# Fitting an antibody to a charged helical surface

How does an antibody grip a surface where glutamates, lysines and arginines surround a few nonpolar side chains? Charged groups give up water reluctantly, so a binder must offer them partners while covering the greasy patches between. This is the problem posed by a site on an LprI N-terminal domain-containing protein from Burkholderiales. Every structure and outcome here is predicted, not measured.

Target: MRQALFLSMLLAVTAASASALDDCRAQKQAEADIALCVETAQLRSTNHLRNLSNTTREAVSEETRSGKRRSRMREYRKLEARHVHERNTLCRKQTDPLERRACIADMNDAHAAELKRFME

Starting antibody Fv: VH: QVQLVQSGAEVKKPGASVKVSCKASGYTFTSYYINWMRQAPGQGLEWMGWIDPGDGSTTYADKFQGRVTFTLDTSISTAYMELSRLRSDDTAVYYCARSGRIIRIFKYWGQGTLVTVSS VL: DVVMTQSPLSLPVTLGQPASISCRSSQSVVNSNGINLLHWYLQKPGQSPQLLIYLVDSRASGVPDRFSGSGSGTDFTLKISRVEAEDVGVYYCMQSVNNQSTFGQGTKLEIK

A model of the two together, with the target as the first chain:
Amino acid sequence: MRQALFLSMLLAVTAASASALDDCRAQKQAEADIALCVETAQLRSTNHLRNLSNTTREAVSEETRSGKRRSRMREYRKLEARHVHERNTLCRKQTDPLERRACIADMNDAHAAELKRFME
Amino acid sequence: QVQLVQSGAEVKKPGASVKVSCKASGYTFTSYYINWMRQAPGQGLEWMGWIDPGDGSTTYADKFQGRVTFTLDTSISTAYMELSRLRSDDTAVYYCARSGRIIRIFKYWGQGTLVTVSS
Amino acid sequence: DVVMTQSPLSLPVTLGQPASISCRSSQSVVNSNGINLLHWYLQKPGQSPQLLIYLVDSRASGVPDRFSGSGSGTDFTLKISRVEAEDVGVYYCMQSVNNQSTFGQGTKLEIK
Repeated sequence: MRQALFLSMLLAVTAASASALDDCRAQKQAEADIALCVETAQLRSTNHLRNLSNTTREAVSEETRSGKRRSRMREYRKLEARHVHERNTLCRKQTDPLERRACIADMNDAHAAELKRFME
Repeated sequence: QVQLVQSGAEVKKPGASVKVSCKASGYTFTSYYINWMRQAPGQGLEWMGWIDPGDGSTTYADKFQGRVTFTLDTSISTAYMELSRLRSDDTAVYYCARSGRIIRIFKYWGQGTLVTVSS
Repeated sequence: DVVMTQSPLSLPVTLGQPASISCRSSQSVVNSNGINLLHWYLQKPGQSPQLLIYLVDSRASGVPDRFSGSGSGTDFTLKISRVEAEDVGVYYCMQSVNNQSTFGQGTKLEIK
């Protein structure tokens, strides 16, 4: 079961992470090594999401009917804006920098999955 | 519902040609590639190439270059694969499948068309 | 051409046990945007192939979460956490870089 259920069962949608922080703590012992692991996860998730967003825009551009292409692009842009807003709102509340970086990594990974489903 | 329906089984002699049809429905035919694969009895999947119904452009796998031709009839949302100079080792089930241009996943497949090449 | 090599080619598994299938490409399957174009298909006995996992780790609609994919560059893995009887069939990896597509040889999963 994804940790998503932990955030809100009533909404059937959660931002609860498959948790870069938990993964890093399972793999690393020293605090400095855990911090590097989380920072790497954040950087990797950010780079992956940027590349996936580019690929998504290219795929939307394949639609030859201009009205449908514009509608799909508008939908894509709403998904991006919602992600950025939610990530900034939720992750900036984390006062611990390690937790904040892990939050960003997890939100980016969840959005990457959302973009892949959008392209399916 | 997206659907790809292929023509029926064929029996051919060596040296002949075969043309398999793939009729698409449930989506805008010109917005996605049609890919062709084959599978010899007891063997793995083999990609043969794709055609873009939007502009008629094609790409063929090297193994089939010069023997296979993909064509279209967009008025009936149908793609065709023609394989010439048939040999007994061309006996296989031939599949069509839809894909996008960038993310070329084959989510929707035809039911397959058995082509048997024998003397 | 990119050659896709699967291991093992035959995979007998006891019901309820995990299974793992390796796929290795002869060249990077990363597109110009840094995305690994690596996908997995399942062909159940007597059926057309069906999409299982796309873009390395994304499950297609209706695919149970006991299926997962991982890897990057040239080395990829499909895992089934607990094999069920309906998982019997032949698993294929496929790359789709540079307007070409190449399947692996297939891995036949059987219940022993």

H: and L: mark the antibody's heavy and light chains, and unprefixed residues belong to the target. Numbering runs sequentially along each chain. The template is the best design so far.

## 1. H:Ile102 and L:Ser58

Q: H:Ile102 rests against Glu58 and Glu62, and L:Ser58 hydrogen-bonds to Lys116. What happens with valine in place of H:Ile102 and glycine in place of L:Ser58?

A: The mutant ranks far higher and becomes the template. Valine sits against Glu58 and Ala59, glycine only grazes Lys116, and L:Tyr54 gains a hydrogen bond to the Arg117 backbone. Smaller side chains may let the loops settle better, though neither mutation can be credited alone.

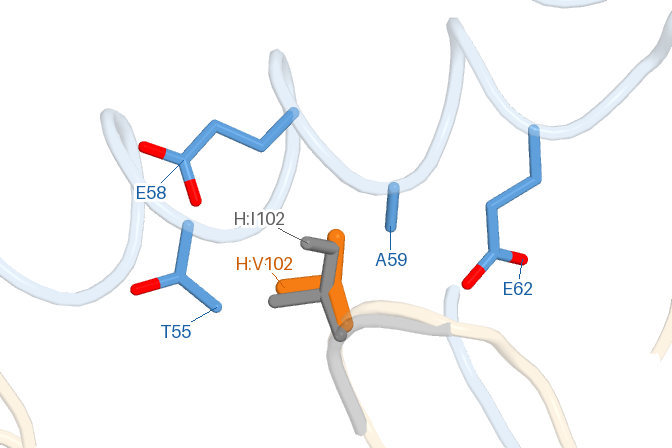
Valine (orange) in place of H:Ile102 (gray), with target residues Thr55, Glu58, Ala59 and Glu62 (blue). The close-ups each come from a single predicted structure, whose polar contacts are dashed; only those that persist from model to model count as bonds in the text.

## 2. H:Gly100

Q: H:Gly100, in CDR-H3, has no lasting target contact. What does arginine in its place do?

A: It ranks higher and is carried forward. Arginine lies against Ala59 and Met119 and hydrogen-bonds to the Phe118 backbone. That apparently outweighs the nearby positive charge of Arg72 and a lost bond from H:Arg101 to the Glu62 backbone.

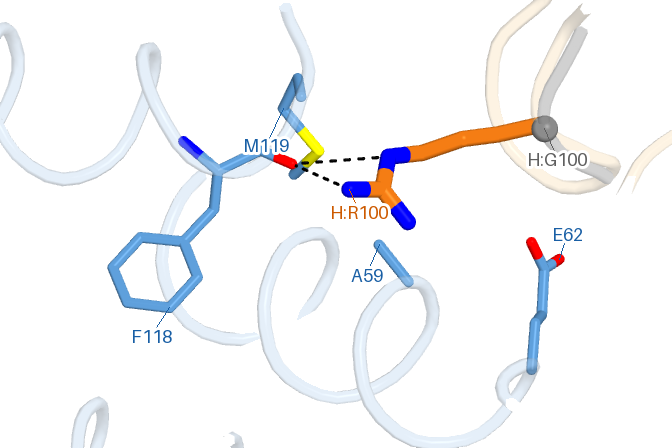
Arginine in place of H:Gly100, with Ala59, Glu62, Phe118 and Met119.

## 3. H:Arg101 and L:Asp57

Q: H:Arg101 leans on Glu62 and bonds to it through its own backbone, while L:Asp57 forms a salt bridge with Lys116. What about isoleucine in place of H:Arg101 and tyrosine in place of L:Asp57?

A: This pair ranks far lower. The antibody docks differently, with isoleucine against Ala59, Val60 and Met119 and tyrosine lacking a stable partner. Removing two charges that complement the target is a plausible cause.

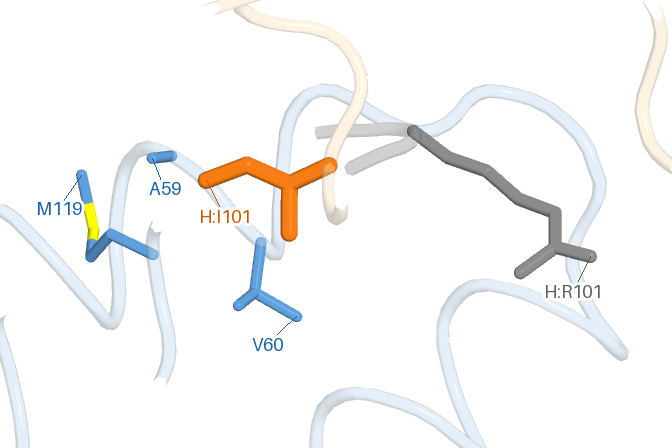
Isoleucine in place of H:Arg101, with Ala59, Val60 and Met119, the old binder overlaid on the new pose.

## 4. H:Ser31 and L:Ala60

Q: H:Ser31, in CDR-H1, hydrogen-bonds to Glu63 and Thr64 in a target loop, and L:Ala60 brushes Glu120. How do tyrosine in place of H:Ser31 and histidine in place of L:Ala60 fare?

A: They rank far lower. Histidine bonds to Glu120 and tyrosine meets Arg65, but the serine's hydrogen bonds vanish, along with those from H:Thr28 to Glu63 and H:Thr30 to Thr64. That network probably matters more than the gains.

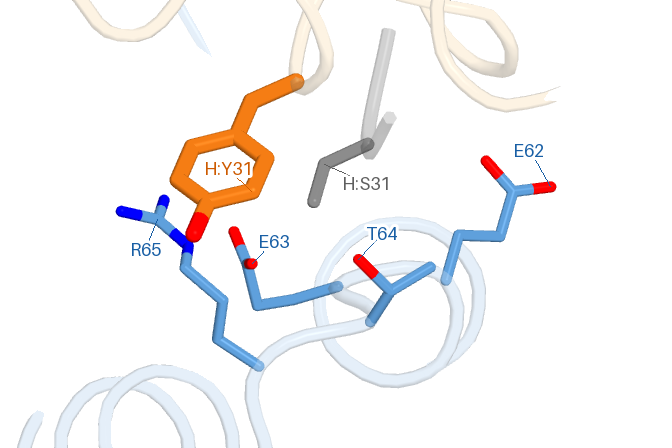
Tyrosine in place of H:Ser31, with Glu62 through Arg65.

## 5. H:Ser31 and L:Asp57

Q: Suppose we put asparagine in place of H:Ser31, partner of Glu63 and Thr64, and leucine in place of L:Asp57, partner of Lys116?

A: The mutant ranks far lower, and no reliable binding pose emerges. Disturbing two polar anchors may be responsible, but there are no dependable contacts to check.

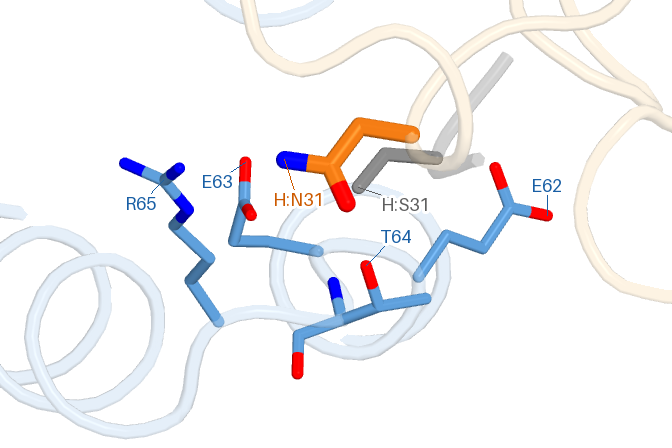
Asparagine in place of H:Ser31, overlaid on the template's pose, with Glu62 through Arg65.

## 6. L:Leu55 and L:Asp57

Q: In CDR-L2, L:Leu55 touches Lys116 and Met119, and its backbone bonds to that lysine, which L:Asp57 also holds. What follows from glutamate in place of L:Leu55 and isoleucine in place of L:Asp57?

A: The design ranks far lower and cannot be placed with confidence. The loop still offers one acid and one greasy side chain, which suggests that their exact positions matter.

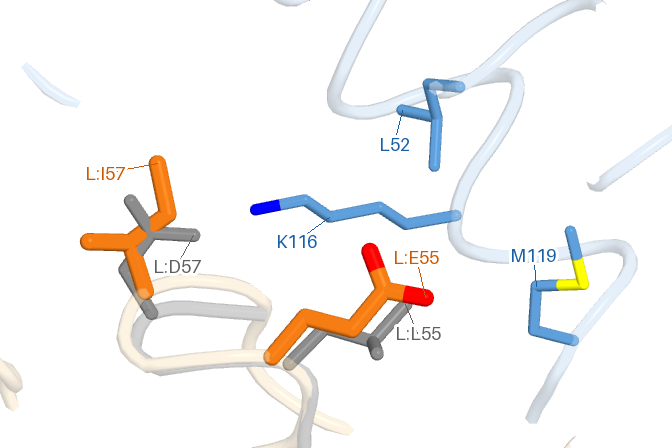
Glutamate in place of L:Leu55 and isoleucine in place of L:Asp57, overlaid on the template's pose, with Leu52, Lys116 and Met119.

## 7. H:Ile103 and H:Ile105

Q: Both isoleucines contact Met119, and H:Ile103 also reaches Thr55. What of leucine in place of H:Ile103 and proline in place of H:Ile105?

A: Together they rank far lower. Leucine keeps both partners, but proline makes no lasting contact, and CDR-H1 loses contacts with Glu63 and Arg65. Proline may reshape CDR-H3, though leucine could share the blame.

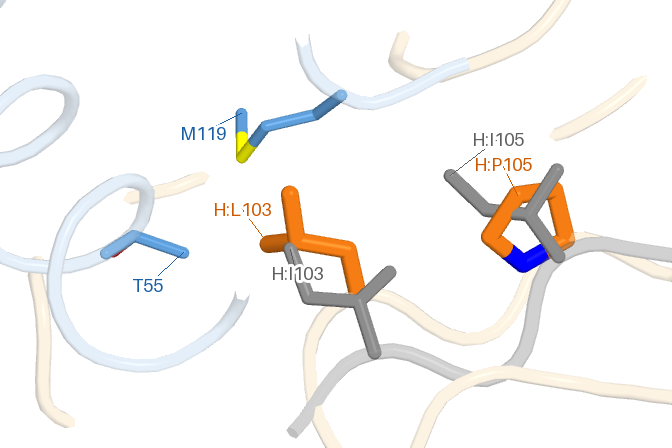
Leucine in place of H:Ile103 and proline in place of H:Ile105, with Thr55 and Met119.

## 8. L:Leu55

Q: L:Leu55 lies against Lys116 and Met119. How does tryptophan in its place compare?

A: It ranks far lower, leaving the pose uncertain. The large indole may not fit a space that suits leucine.

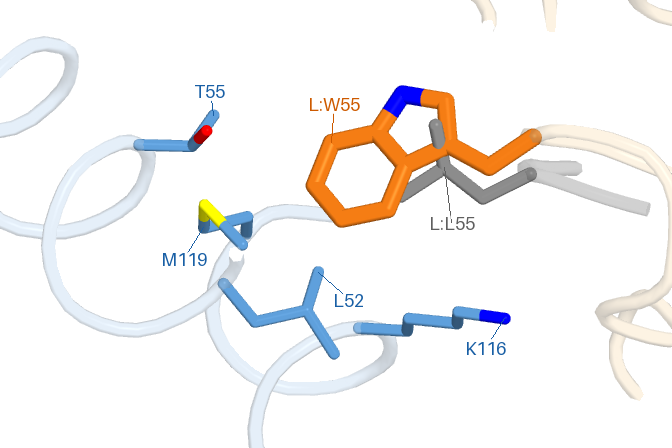
Tryptophan in place of L:Leu55, with Leu52, Thr55, Lys116 and Met119.

## 9. H:Ser31

Q: What if tyrosine in place of H:Ser31, which bonds to Glu63 and Thr64, is the only mutation?

A: Alone, it ranks far lower. Tyrosine touches and hydrogen-bonds to Arg65, while H:Thr28 and H:Thr30 lose their bonds to Glu63 and Thr64. The ring seems too bulky for this close polar network.

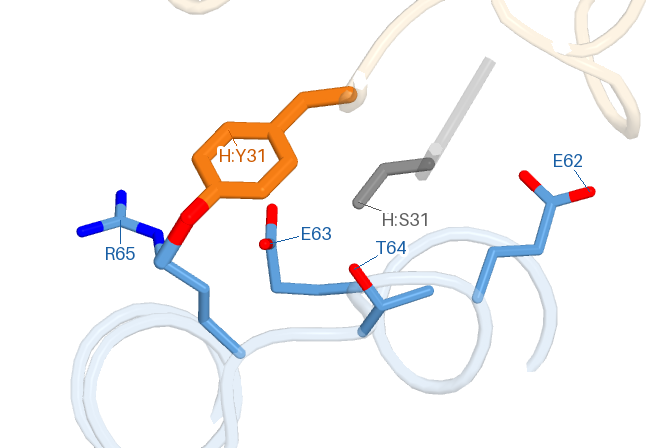
Tyrosine in place of H:Ser31, with Glu62 through Arg65.

## 10. H:Arg101

Q: H:Arg101 sits against Glu62, its backbone supplying a hydrogen bond. What does tyrosine in its place bring?

A: The result ranks far lower. Tyrosine hardly reaches Glu62. H:Arg100 gains a salt bridge with Glu63, but CDR-H1 loses bonds to Glu63 and Thr64. A flexible, positive side chain probably suits this acidic stretch better.

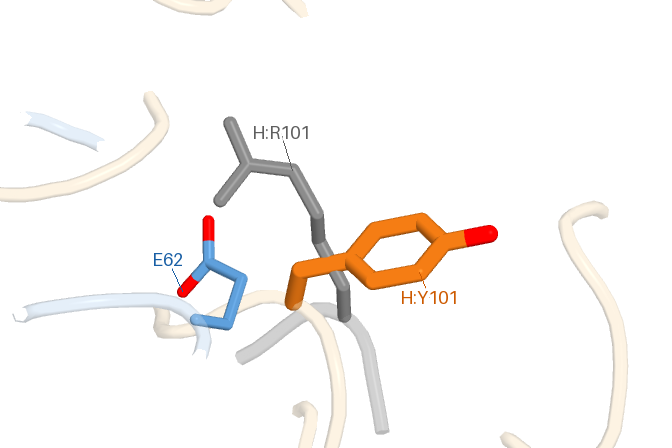
Tyrosine in place of H:Arg101, with Glu62.

## 11. L:Tyr54 and L:Gln100

Q: Framework residue L:Tyr54 contacts Lys116 and Glu120 and bonds to the backbones of Lys116 and Arg117. L:Gln100, in CDR-L3, has no regular target partner. What about phenylalanine in place of L:Tyr54 and leucine in place of L:Gln100?

A: This mutant ranks higher and takes over as the template. Phenylalanine keeps the packing without the hydrogen bonds, and leucine stays unengaged. The hydroxyl appears dispensable, but the contacts do not explain the gain or assign it to either mutation.

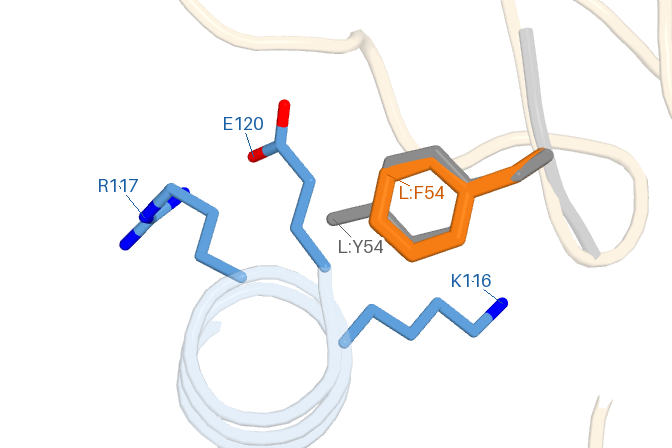
Phenylalanine in place of L:Tyr54, with Lys116, Arg117 and Glu120.

## 12. H:Ser31

Q: On this template, H:Ser31 still bonds to Glu63 and Thr64. How does tyrosine in its place fare here?

A: It ranks lower. Tyrosine again rests on Arg65, and H:Thr28 lets go of Glu63, Arg65 and Lys68. New contacts between H:Arg100 and Glu62 apparently do not compensate.

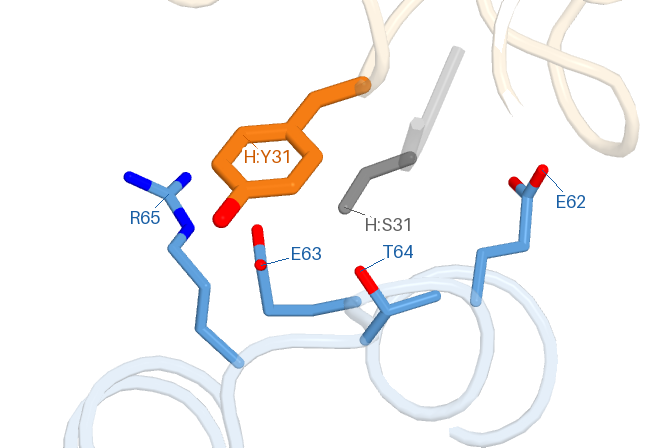
Tyrosine in place of H:Ser31, with Glu62 through Arg65.

## 13. L:Leu55

Q: L:Leu55 meets Lys116 through packing and a backbone hydrogen bond. What happens with aspartate in its place?

A: The mutant ranks far lower, with no trustworthy pose. Taken with glutamate and tryptophan, this suggests a need for a medium-sized nonpolar group, perhaps against the lysine's hydrocarbon stem.

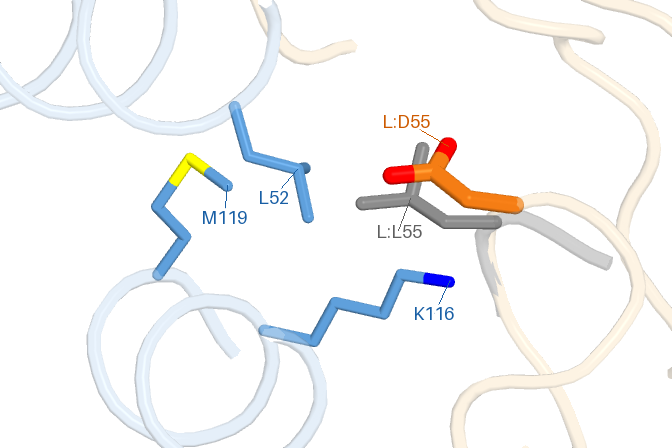
Aspartate in place of L:Leu55, overlaid on the template's pose, with Leu52, Lys116 and Met119.

## 14. H:Ile105

Q: H:Ile105 now rests against Glu120. What does lysine in its place do?

A: It ranks about level, so the template stays. Lysine keeps that contact and bonds to the backbones of Met119 and Glu120. Elsewhere H:Arg100 gains a salt bridge with Glu63, while H:Thr28 and H:Thr30 lose earlier bonds. Gains and losses may cancel.

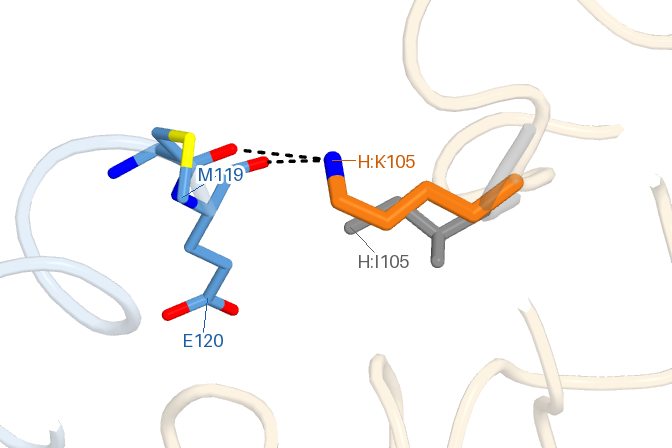
Lysine in place of H:Ile105, with Met119 and Glu120.

## What the target wants

The best design is mutant 11, which ranks far higher than the start and has a confidently predicted interface. It carries H:Arg100, H:Val102, L:Phe54, L:Gly58 and L:Leu100.

Final sequence: VH: QVQLVQSGAEVKKPGASVKVSCKASGYTFTSYYINWMRQAPGQGLEWMGWIDPGDGSTTYADKFQGRVTFTLDTSISTAYMELSRLRSDDTAVYYCARSRRVIRIFKYWGQGTLVTVSS VL: DVVMTQSPLSLPVTLGQPASISCRSSQSVVNSNGINLLHWYLQKPGQSPQLLIFLVDGRASGVPDRFSGSGSGTDFTLKISRVEAEDVGVYYCMQSVNNLSTFGQGTKLEIK

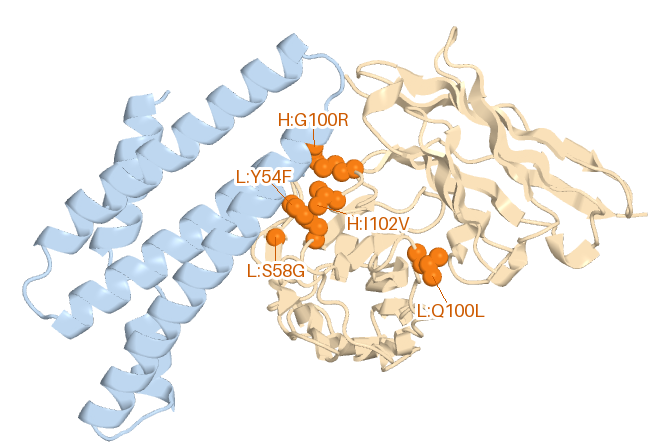
The final complex, target pale blue and antibody pale orange, with side chains that differ from the start as orange spheres.

The predictions favor small hydroxyl side chains at H:Thr28, H:Thr30 and especially H:Ser31, facing the Glu63 to Arg65 loop. In CDR-H3 they favor the long H:Arg100 reaching Ala59 and Met119, and H:Arg101 beside Glu62, with aliphatic packing from H:Val102 and H:Ile103. Lysine is tolerated in place of H:Ile105.

Around Lys116, the favored arrangement combines the ring of L:Phe54, the nonpolar L:Leu55 and the acid of L:Asp57, although that acid is only ever mutated alongside another residue. L:Asn33, L:Ile35, L:Ser61 and the salt bridge from H:Lys107 to Glu120 complete the modelled interface but remain untested.

The predictions disfavor tyrosine in place of H:Ser31 or H:Arg101, an acid or bulky ring in place of L:Leu55, and possibly proline in place of H:Ile105.